Side-chain substitutions in a minibinder for Vibrio phosphoenolpyruvate protein kinase

The surface that the binder covered on Vibrio phosphoenolpyruvate protein kinase was almost entirely helical. It included a stretch rich in valine and isoleucine, along with polar and charged side chains and part of a helix near the end of the chain. All structures and binding effects described here came from computation, and none was measured.

Target sequence, possibly one domain of the protein: MPTSELKSTSRKTTLSDFISTAKTPSILKRSIKVAAIVGTVLMMINHGDALFAGQVESERVLKILLTYMVPFCVSTQASVSATLAMRKSA

Starting minibinder, 93 residues: EEQEEESQLEKRNAVRRFLAVLRPFLEKLQRRRRRRRRRRRPDPEDPEDDAEAEVMVATFEAVARRLESGDVSPPSVVAAAAALEEGIALFDA

In silico complex, binder last:
Amino acid sequence: MPTSELKSTSRKTTLSDFISTAKTPSILKRSIKVAAIVGTVLMMINHGDALFAGQVESERVLKILLTYMVPFCVSTQASVSATLAMRKSA
Amino acid sequence: EEQEEESQLEKRNAVRRFLAVLRPFLEKLQRRRRRRRRRRRPDPEDPEDDAEAEVMVATFEAVARRLESGDVSPPSVVAAAAALEEGIALFDA
């Protein structure tokens, strides 16, 4: 029995389950809420002075986008990983 | 020299306001985790409660390191505290 069956099953579980679970409405809703809270706090700390001065250039827009995208992705990954861990235990 | 001391006082006061808003919120999250753990019934619809707290704790620890470096202005910290207050209200809704 080749080990390719184990690789195929593991790879299928990792990619397919992550994408499918990430689409779960409850996870998306909570990740958006976390990103809004954390991202806005970070944006004020990191970019507040520039925003108050009206200095909004393309590089800063990208940095602000990343300020929201990172906590969104991290929260989604954490929620998906916790969900998959519970399914595996079950 | 006097201006430097007043600037440090403003920064310290702004940081204290931020932490005063943050500390009760983190305690609330940790109390909710303890109650859910006692039920001993993992709910797939609510795995985010633990992940949510971990993301917020990690992020706010990074913020504290940023404030420690002193590369922040008091108006930015005050705005961040206001954003946190609004975020807590959104979280509770």

Each variant was made from the best design so far and compared with it. Residues belong to the binder unless identified as the target's.

The first variant, Glu52Met/Leu84Gly, changed a helix 2 glutamate lying against target Val34 and a helix 3 leucine lying against target Val41. It was predicted to impair binding severely, and no reliable bound arrangement emerged. Glycine probably removed useful packing and loosened the helix, although the methionine may have contributed.

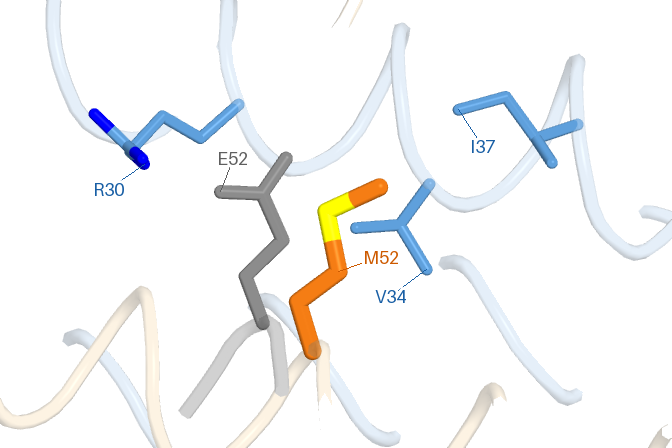
Glu52Met near target Arg30, Val34 and Ile37, with the old side chain in gray, the new one in orange and target residues in blue. In every panel, a dashed line is a polar contact in that particular model; a bond that most other predictions lack is treated as absent in the text.

Leu84Lys changed only the leucine that met target Val41. Predicted binding was again greatly impaired, and the binder could not be placed with confidence. A charged side chain was probably costly to bury against a nonpolar valine.

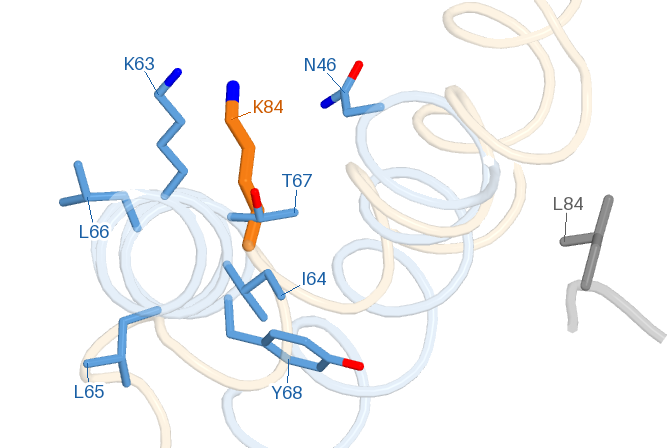
Leu84Lys laid onto the earlier design's pose, with target Asn46 and Lys63 through Tyr68.

Pro47Asn/Gly87Val replaced a helix 2 proline resting on target Ala82 and Met86 and a helix 3 glycine that grazed target Ile37. The pair was predicted to impair binding, leaving the binder's position uncertain. Lost nonpolar contact at 47 or crowding at 87 could have been responsible.

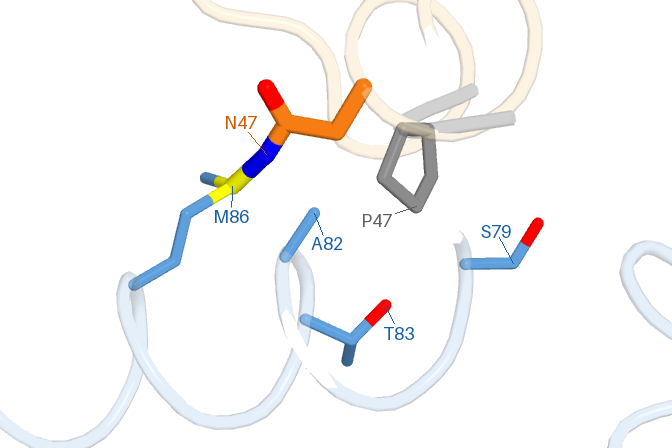
Pro47Asn beside target Ser79, Ala82, Thr83 and Met86.

In helix 3, Leu90Ile altered a side chain that leaned on target Lys33. Predicted binding was essentially unchanged, so leucine stayed. Isoleucine made the same contact, suggesting that the exact branching mattered little there.

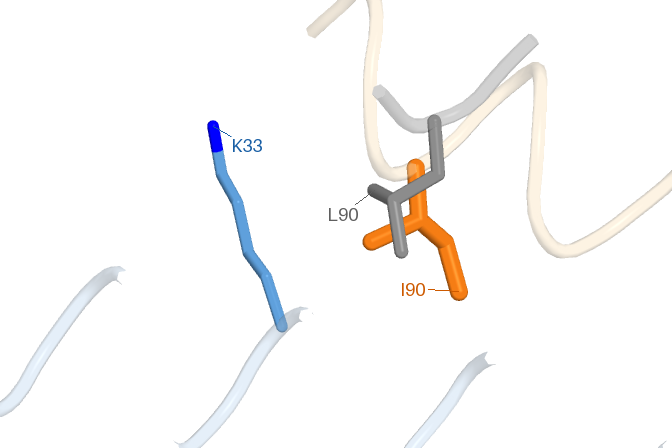
Leu90Ile beside target Lys33.

Glu45Gln/Ser76Thr changed a helix 2 glutamate that scarcely reached target Arg30 and a helix 3 serine hydrogen-bonded to the backbone of target Asp49. Computed binding held about level, and the starting design was retained. Gln45 hydrogen-bonded to target Arg30, while Thr76 added packing on target Ile45 and Gly48 and further hydrogen bonding to target Asp49. Packing lost by Glu48 and Ala83 may have offset these gains.

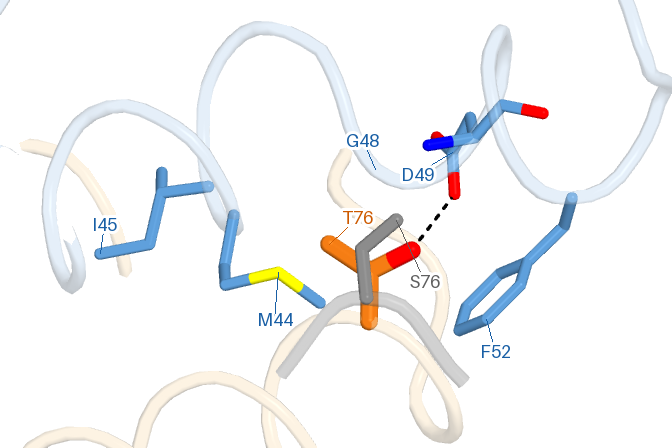
Ser76Thr among target Met44, Ile45, Gly48, Asp49 and Phe52.

Asp49Gly/Leu67Met, in helix 2, replaced the binder's own Asp49, which formed a salt bridge with target Arg30, and a leucine with no lasting target contact. This variant was predicted to improve binding and became the best design so far. Gly49 hardly touched the target arginine, but Met67 and its neighbour Arg66 both reached target Ile45. Covering that nonpolar side chain plausibly outweighed the lost salt bridge.

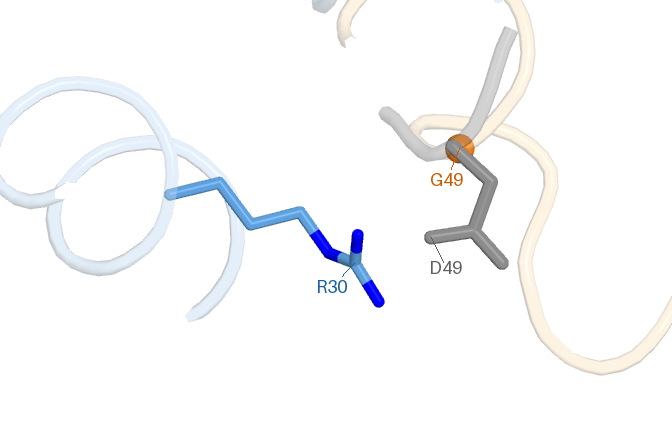
Asp49Gly in the binder, near target Arg30.

Ala51Met/Val63Ile enlarged two helix 2 residues that sat against target Ala78 and Ile45, respectively. Modelled binding was impaired, and neither was kept. Met51 still met target Ala78, and Ile63 touched target Leu42 as well as Ile45, so the contacts did not explain the decline.

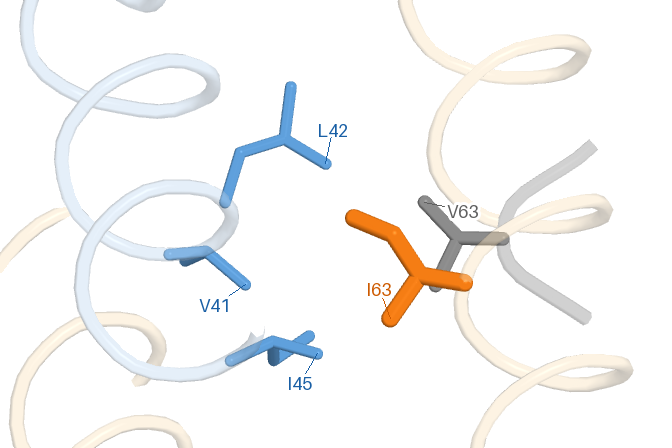
Val63Ile beside target Val41, Leu42 and Ile45.

Glu48Arg/Ala79Glu/Phe91Tyr spanned helices 2 and 3. Glu48 had hydrogen-bonded to target Ser26 and lain against target Ile27, Arg30 and Ser79. Ala79 had touched target Met44 and Phe52, and Phe91 target Ile37. The combination was predicted to impair binding and was dropped. Arg48 lost contact with target Arg30 and Glu79 with target Phe52, although Tyr91 gained a backbone hydrogen bond to target Lys33. Repulsion between arginines and a charge placed on nonpolar surface were both plausible causes.

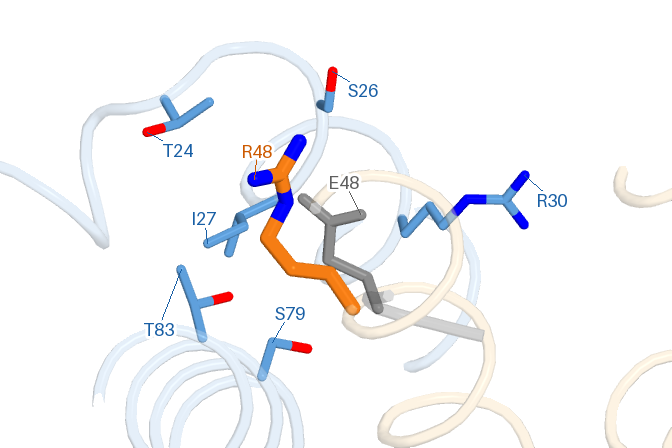
Glu48Arg among target Ser26, Ile27, Arg30 and Ser79.

Glu45Asp/Pro47Ala/Ser76Asn replaced a glutamate without a steady partner, a proline on target Met86, and a serine that by then touched target Ile45 and hydrogen-bonded to target Met44 and Asp49. Predicted binding improved, and all three were carried forward. Asp45 brushed target Arg30, and Ala47 met target Ala82 and Met86. Asn76 hydrogen-bonded to the backbone of target Ile45 and Asp49 and nestled against both and target Gly48. Its amide may have suited that backbone well enough to offset losses elsewhere, including a salt bridge from Asp46 to target Arg30, but its share was not isolated.

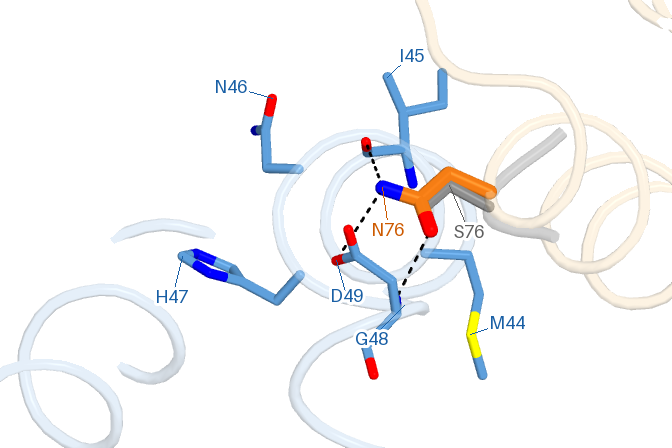
Ser76Asn beside the target segment from Met44 to Asp49.

Asp43Gln/Glu48Arg/Val55Ile changed a loop aspartate that grazed target Met86, the glutamate bonded to target Ser26 and Arg30, and a helix 2 valine on target Val74 and Ser75. The prediction was for impaired binding, and the variant was set aside. Gln43 and Ile55 kept the old contacts. Arg48 hydrogen-bonded to target Thr83 but brought its positive charge close to target Arg30, a likely penalty. Glu52 also lost a salt bridge with target Lys33.

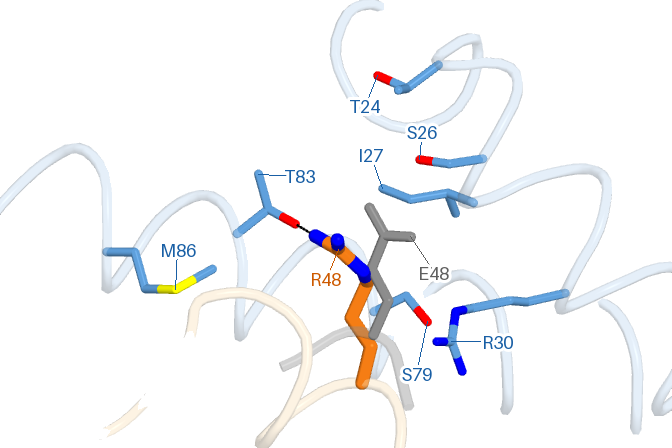
Glu48Arg with target Ser26, Arg30, Ser79, Thr83 and Met86.

In helix 2, Gly49Asn/Phe60Ile replaced the glycine at the fringe of target Arg30 and a phenylalanine spanning target Ile37, Val38 and Val41. It was predicted to impair binding sharply, with no dependable model of the complex. The smaller isoleucine probably could not cover the same patch as the ring, though an effect of Asn49 was not excluded.

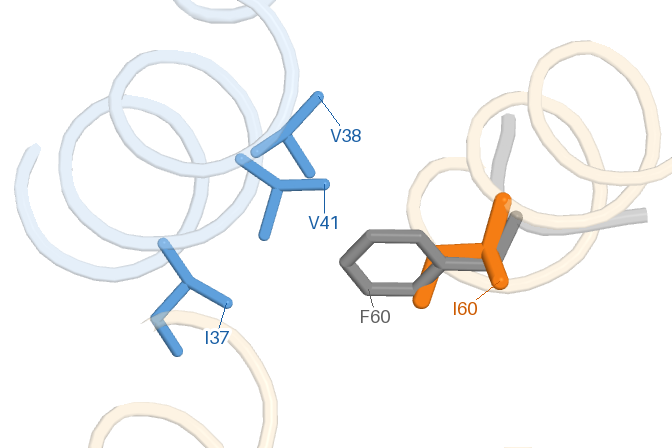
Phe60Ile facing target Ile37, Val38 and Val41.

Glu48Asp/Gly49Asp/Asn76Thr altered the glutamate engaging target Ser26, Ile27 and Arg30, the glycine next to it, and the asparagine bonded to the backbone of target Ile45 and Asp49. Computed binding was heavily impaired. Both new aspartates formed salt bridges with target Arg30, but Asp48 no longer reached target Ser26 or Ile27, and Thr76 lacked the backbone hydrogen bonds. Added negative charge apparently could not make up for lost reach and fit.

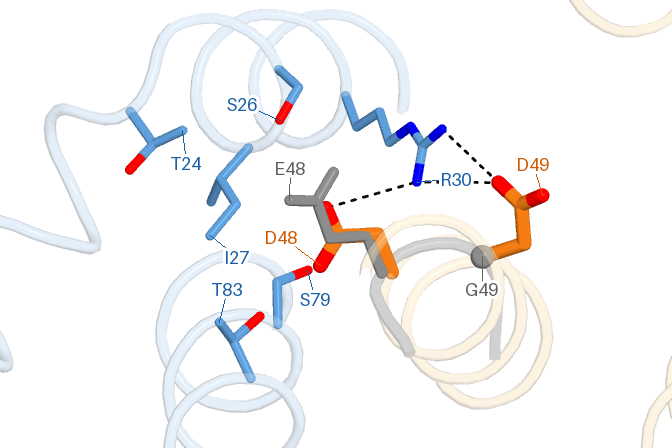
Glu48Asp/Gly49Asp near target Ser26, Ile27, Arg30 and Thr83.

Gly49Asp alone restored the starting residue where glycine only skimmed target Arg30. It made no appreciable difference to predicted binding, and glycine stayed. The salt bridge returned but seemed to be worth little. This pointed to Met67 as the source of the earlier gain, and to positions 48 or 76 for the preceding loss.

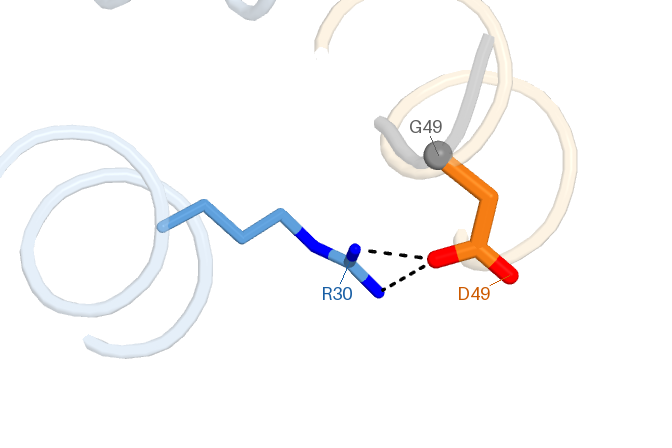
Gly49Asp in the binder, beside target Arg30.

Met56Phe/Phe60Gln changed residues a turn apart in helix 2, the methionine on target Val34 and Ile37 and the ring on target Ile37, Val38 and Val41. A large impairment of binding was predicted, and the binder found no convincing placement. Polar glutamine probably suited this hydrophobic patch poorly, and a rigid ring at 56 may have fitted less well than flexible methionine.

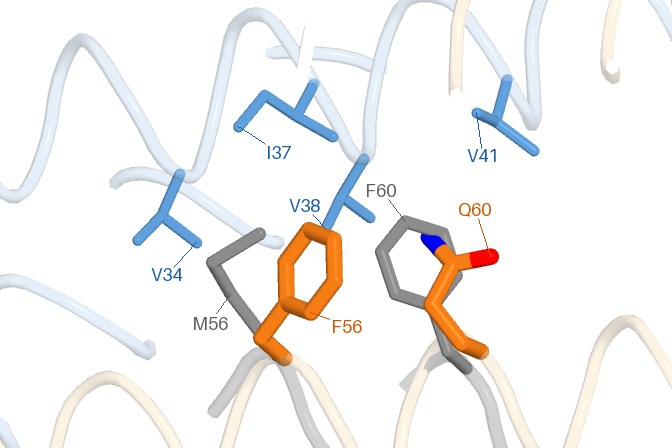
Met56Phe/Phe60Gln opposite target Val34, Ile37, Val38 and Val41.

Pro44Glu replaced a proline at the start of helix 2 that by then had no persistent target contact. It was predicted to improve binding and was adopted. Glu44 lay against target Thr83 and Arg87 and formed a salt bridge with the latter. The gain belonged to this substitution alone, most likely because it reached a complementary charge that proline could not use.

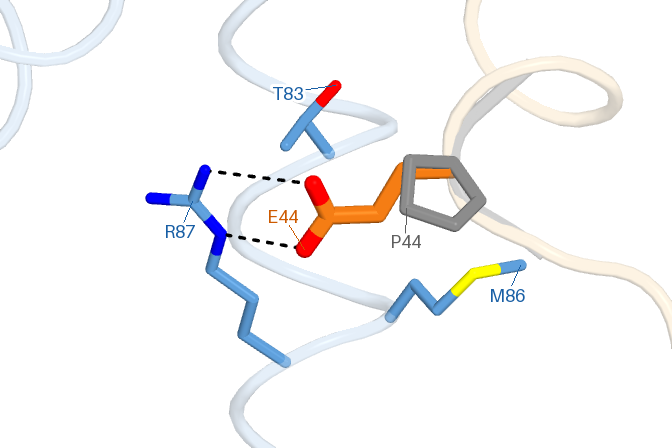
Pro44Glu beside target Thr83, Met86 and Arg87.

Arg66Phe/Ala80Leu replaced a helix 2 arginine hydrogen-bonded to target Asn46 and a helix 3 alanine against target Ile45. Predicted binding was badly impaired, and no trustworthy contacts could be assigned. Phenylalanine could not supply the hydrogen bond, and leucine may have been too bulky for the alanine's space.

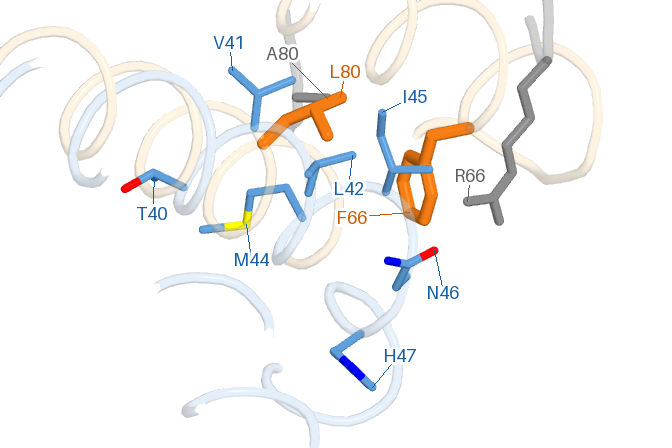
Arg66Phe/Ala80Leu laid onto the earlier design's pose, with target Val41, Met44, Ile45 and Asn46.

Arg66Met/Ala83Ile changed the same partner of target Asn46, together with a helix 3 alanine on target Thr40 and Val41. This too was predicted to impair binding greatly, leaving the bound geometry unresolved. Either the missing hydrogen bond or a branched side chain wedging the helices apart could have accounted for it.

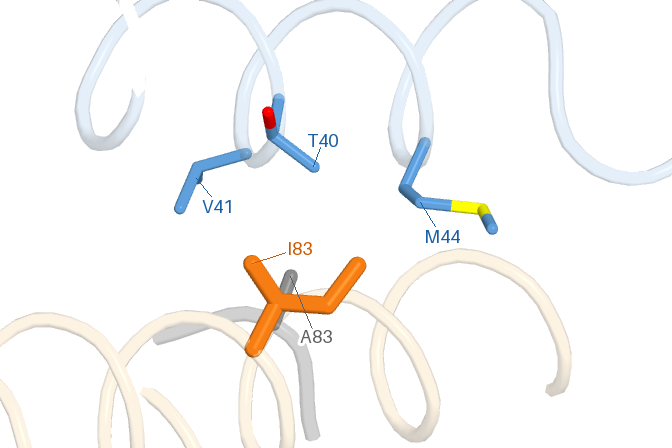
Ala83Ile facing target Thr40, Val41 and Met44.

Glu48Tyr/Ala79Gly replaced the glutamate bonded to target Ser26 and Arg30 and the alanine on target Met44 and Phe52. Modelled binding was strongly impaired, and the pair was discarded. Tyr48 lay against target Ser26, Ile27, Arg30 and Thr83 without the hydrogen bond or salt bridge, while Gly79 kept only a faint contact with target Met44. Aromatic packing apparently did not repay those combined losses.

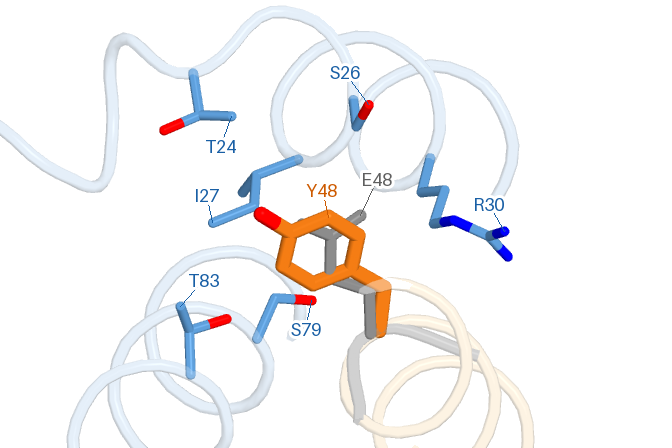
Glu48Tyr among target Ser26, Ile27, Arg30 and Thr83.

Pro42Tyr/Asp43Thr changed the loop before helix 2, where proline rested on target Met86 and aspartate just reached it. The pair was predicted to improve binding and was kept. Tyr42 and Thr43 made much the same contacts, and Leu90 lost its contact with target Lys33, so the contacts offered no clear explanation. A favorable pairing of the aromatic ring with methionine was one possibility.

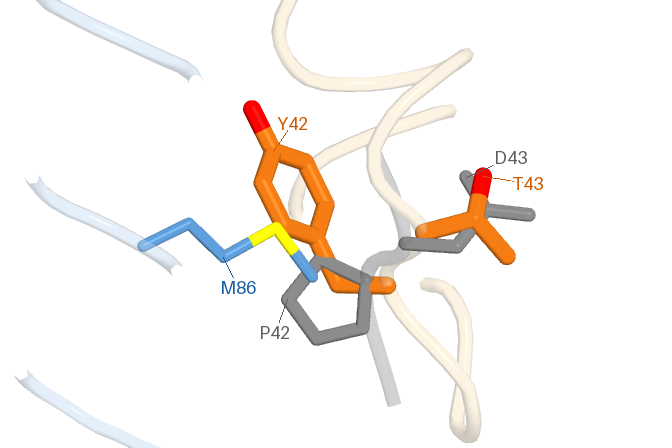
Pro42Tyr/Asp43Thr beside target Met86.

The best design overall carried Pro42Tyr/Asp43Thr/Pro44Glu/Glu45Asp/Pro47Ala/Asp49Gly/Leu67Met/Ser76Asn. It was predicted to bind far better than the starting design, with a confidently modelled interface.

Its sequence: EEQEEESQLEKRNAVRRFLAVLRPFLEKLQRRRRRRRRRRRYTEDDAEGDAEAEVMVATFEAVARRMESGDVSPPNVVAAAAALEEGIALFDA

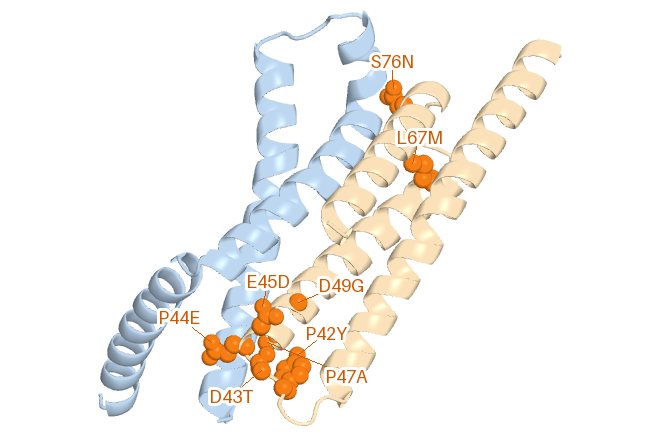
The whole final complex, with the target in pale blue, the binder in pale orange and side chains that differ from the start as orange spheres.

The predictions favored a hydrophobic face over target Val34, Ile37, Val38, Val41 and Ile45, built around Met56, Phe60, Met67 and Leu84, with alanines at 79, 80 and 83 where the helices came close. Around it they favored well-placed polar groups: Glu44 for target Arg87, Glu48 for target Ser26 and Arg30, Glu52 for target Arg30 and Lys33, Arg66 for target Asn46, and Asn76 for the backbone of target Ile45 and Asp49. Tyr42 and Ala47 covered target Met86, while position 49 accepted glycine or aspartate and position 90 leucine or isoleucine.

The predictions disfavored lysine at 84 most directly. On evidence from combined substitutions only, they also argued against removing the ring at 60, replacing Glu48 or Arg66, and putting larger side chains at 51, 79, 80 or 83. An added salt bridge accompanied better predicted binding at target Arg87, but not at target Arg30, which already had acidic partners.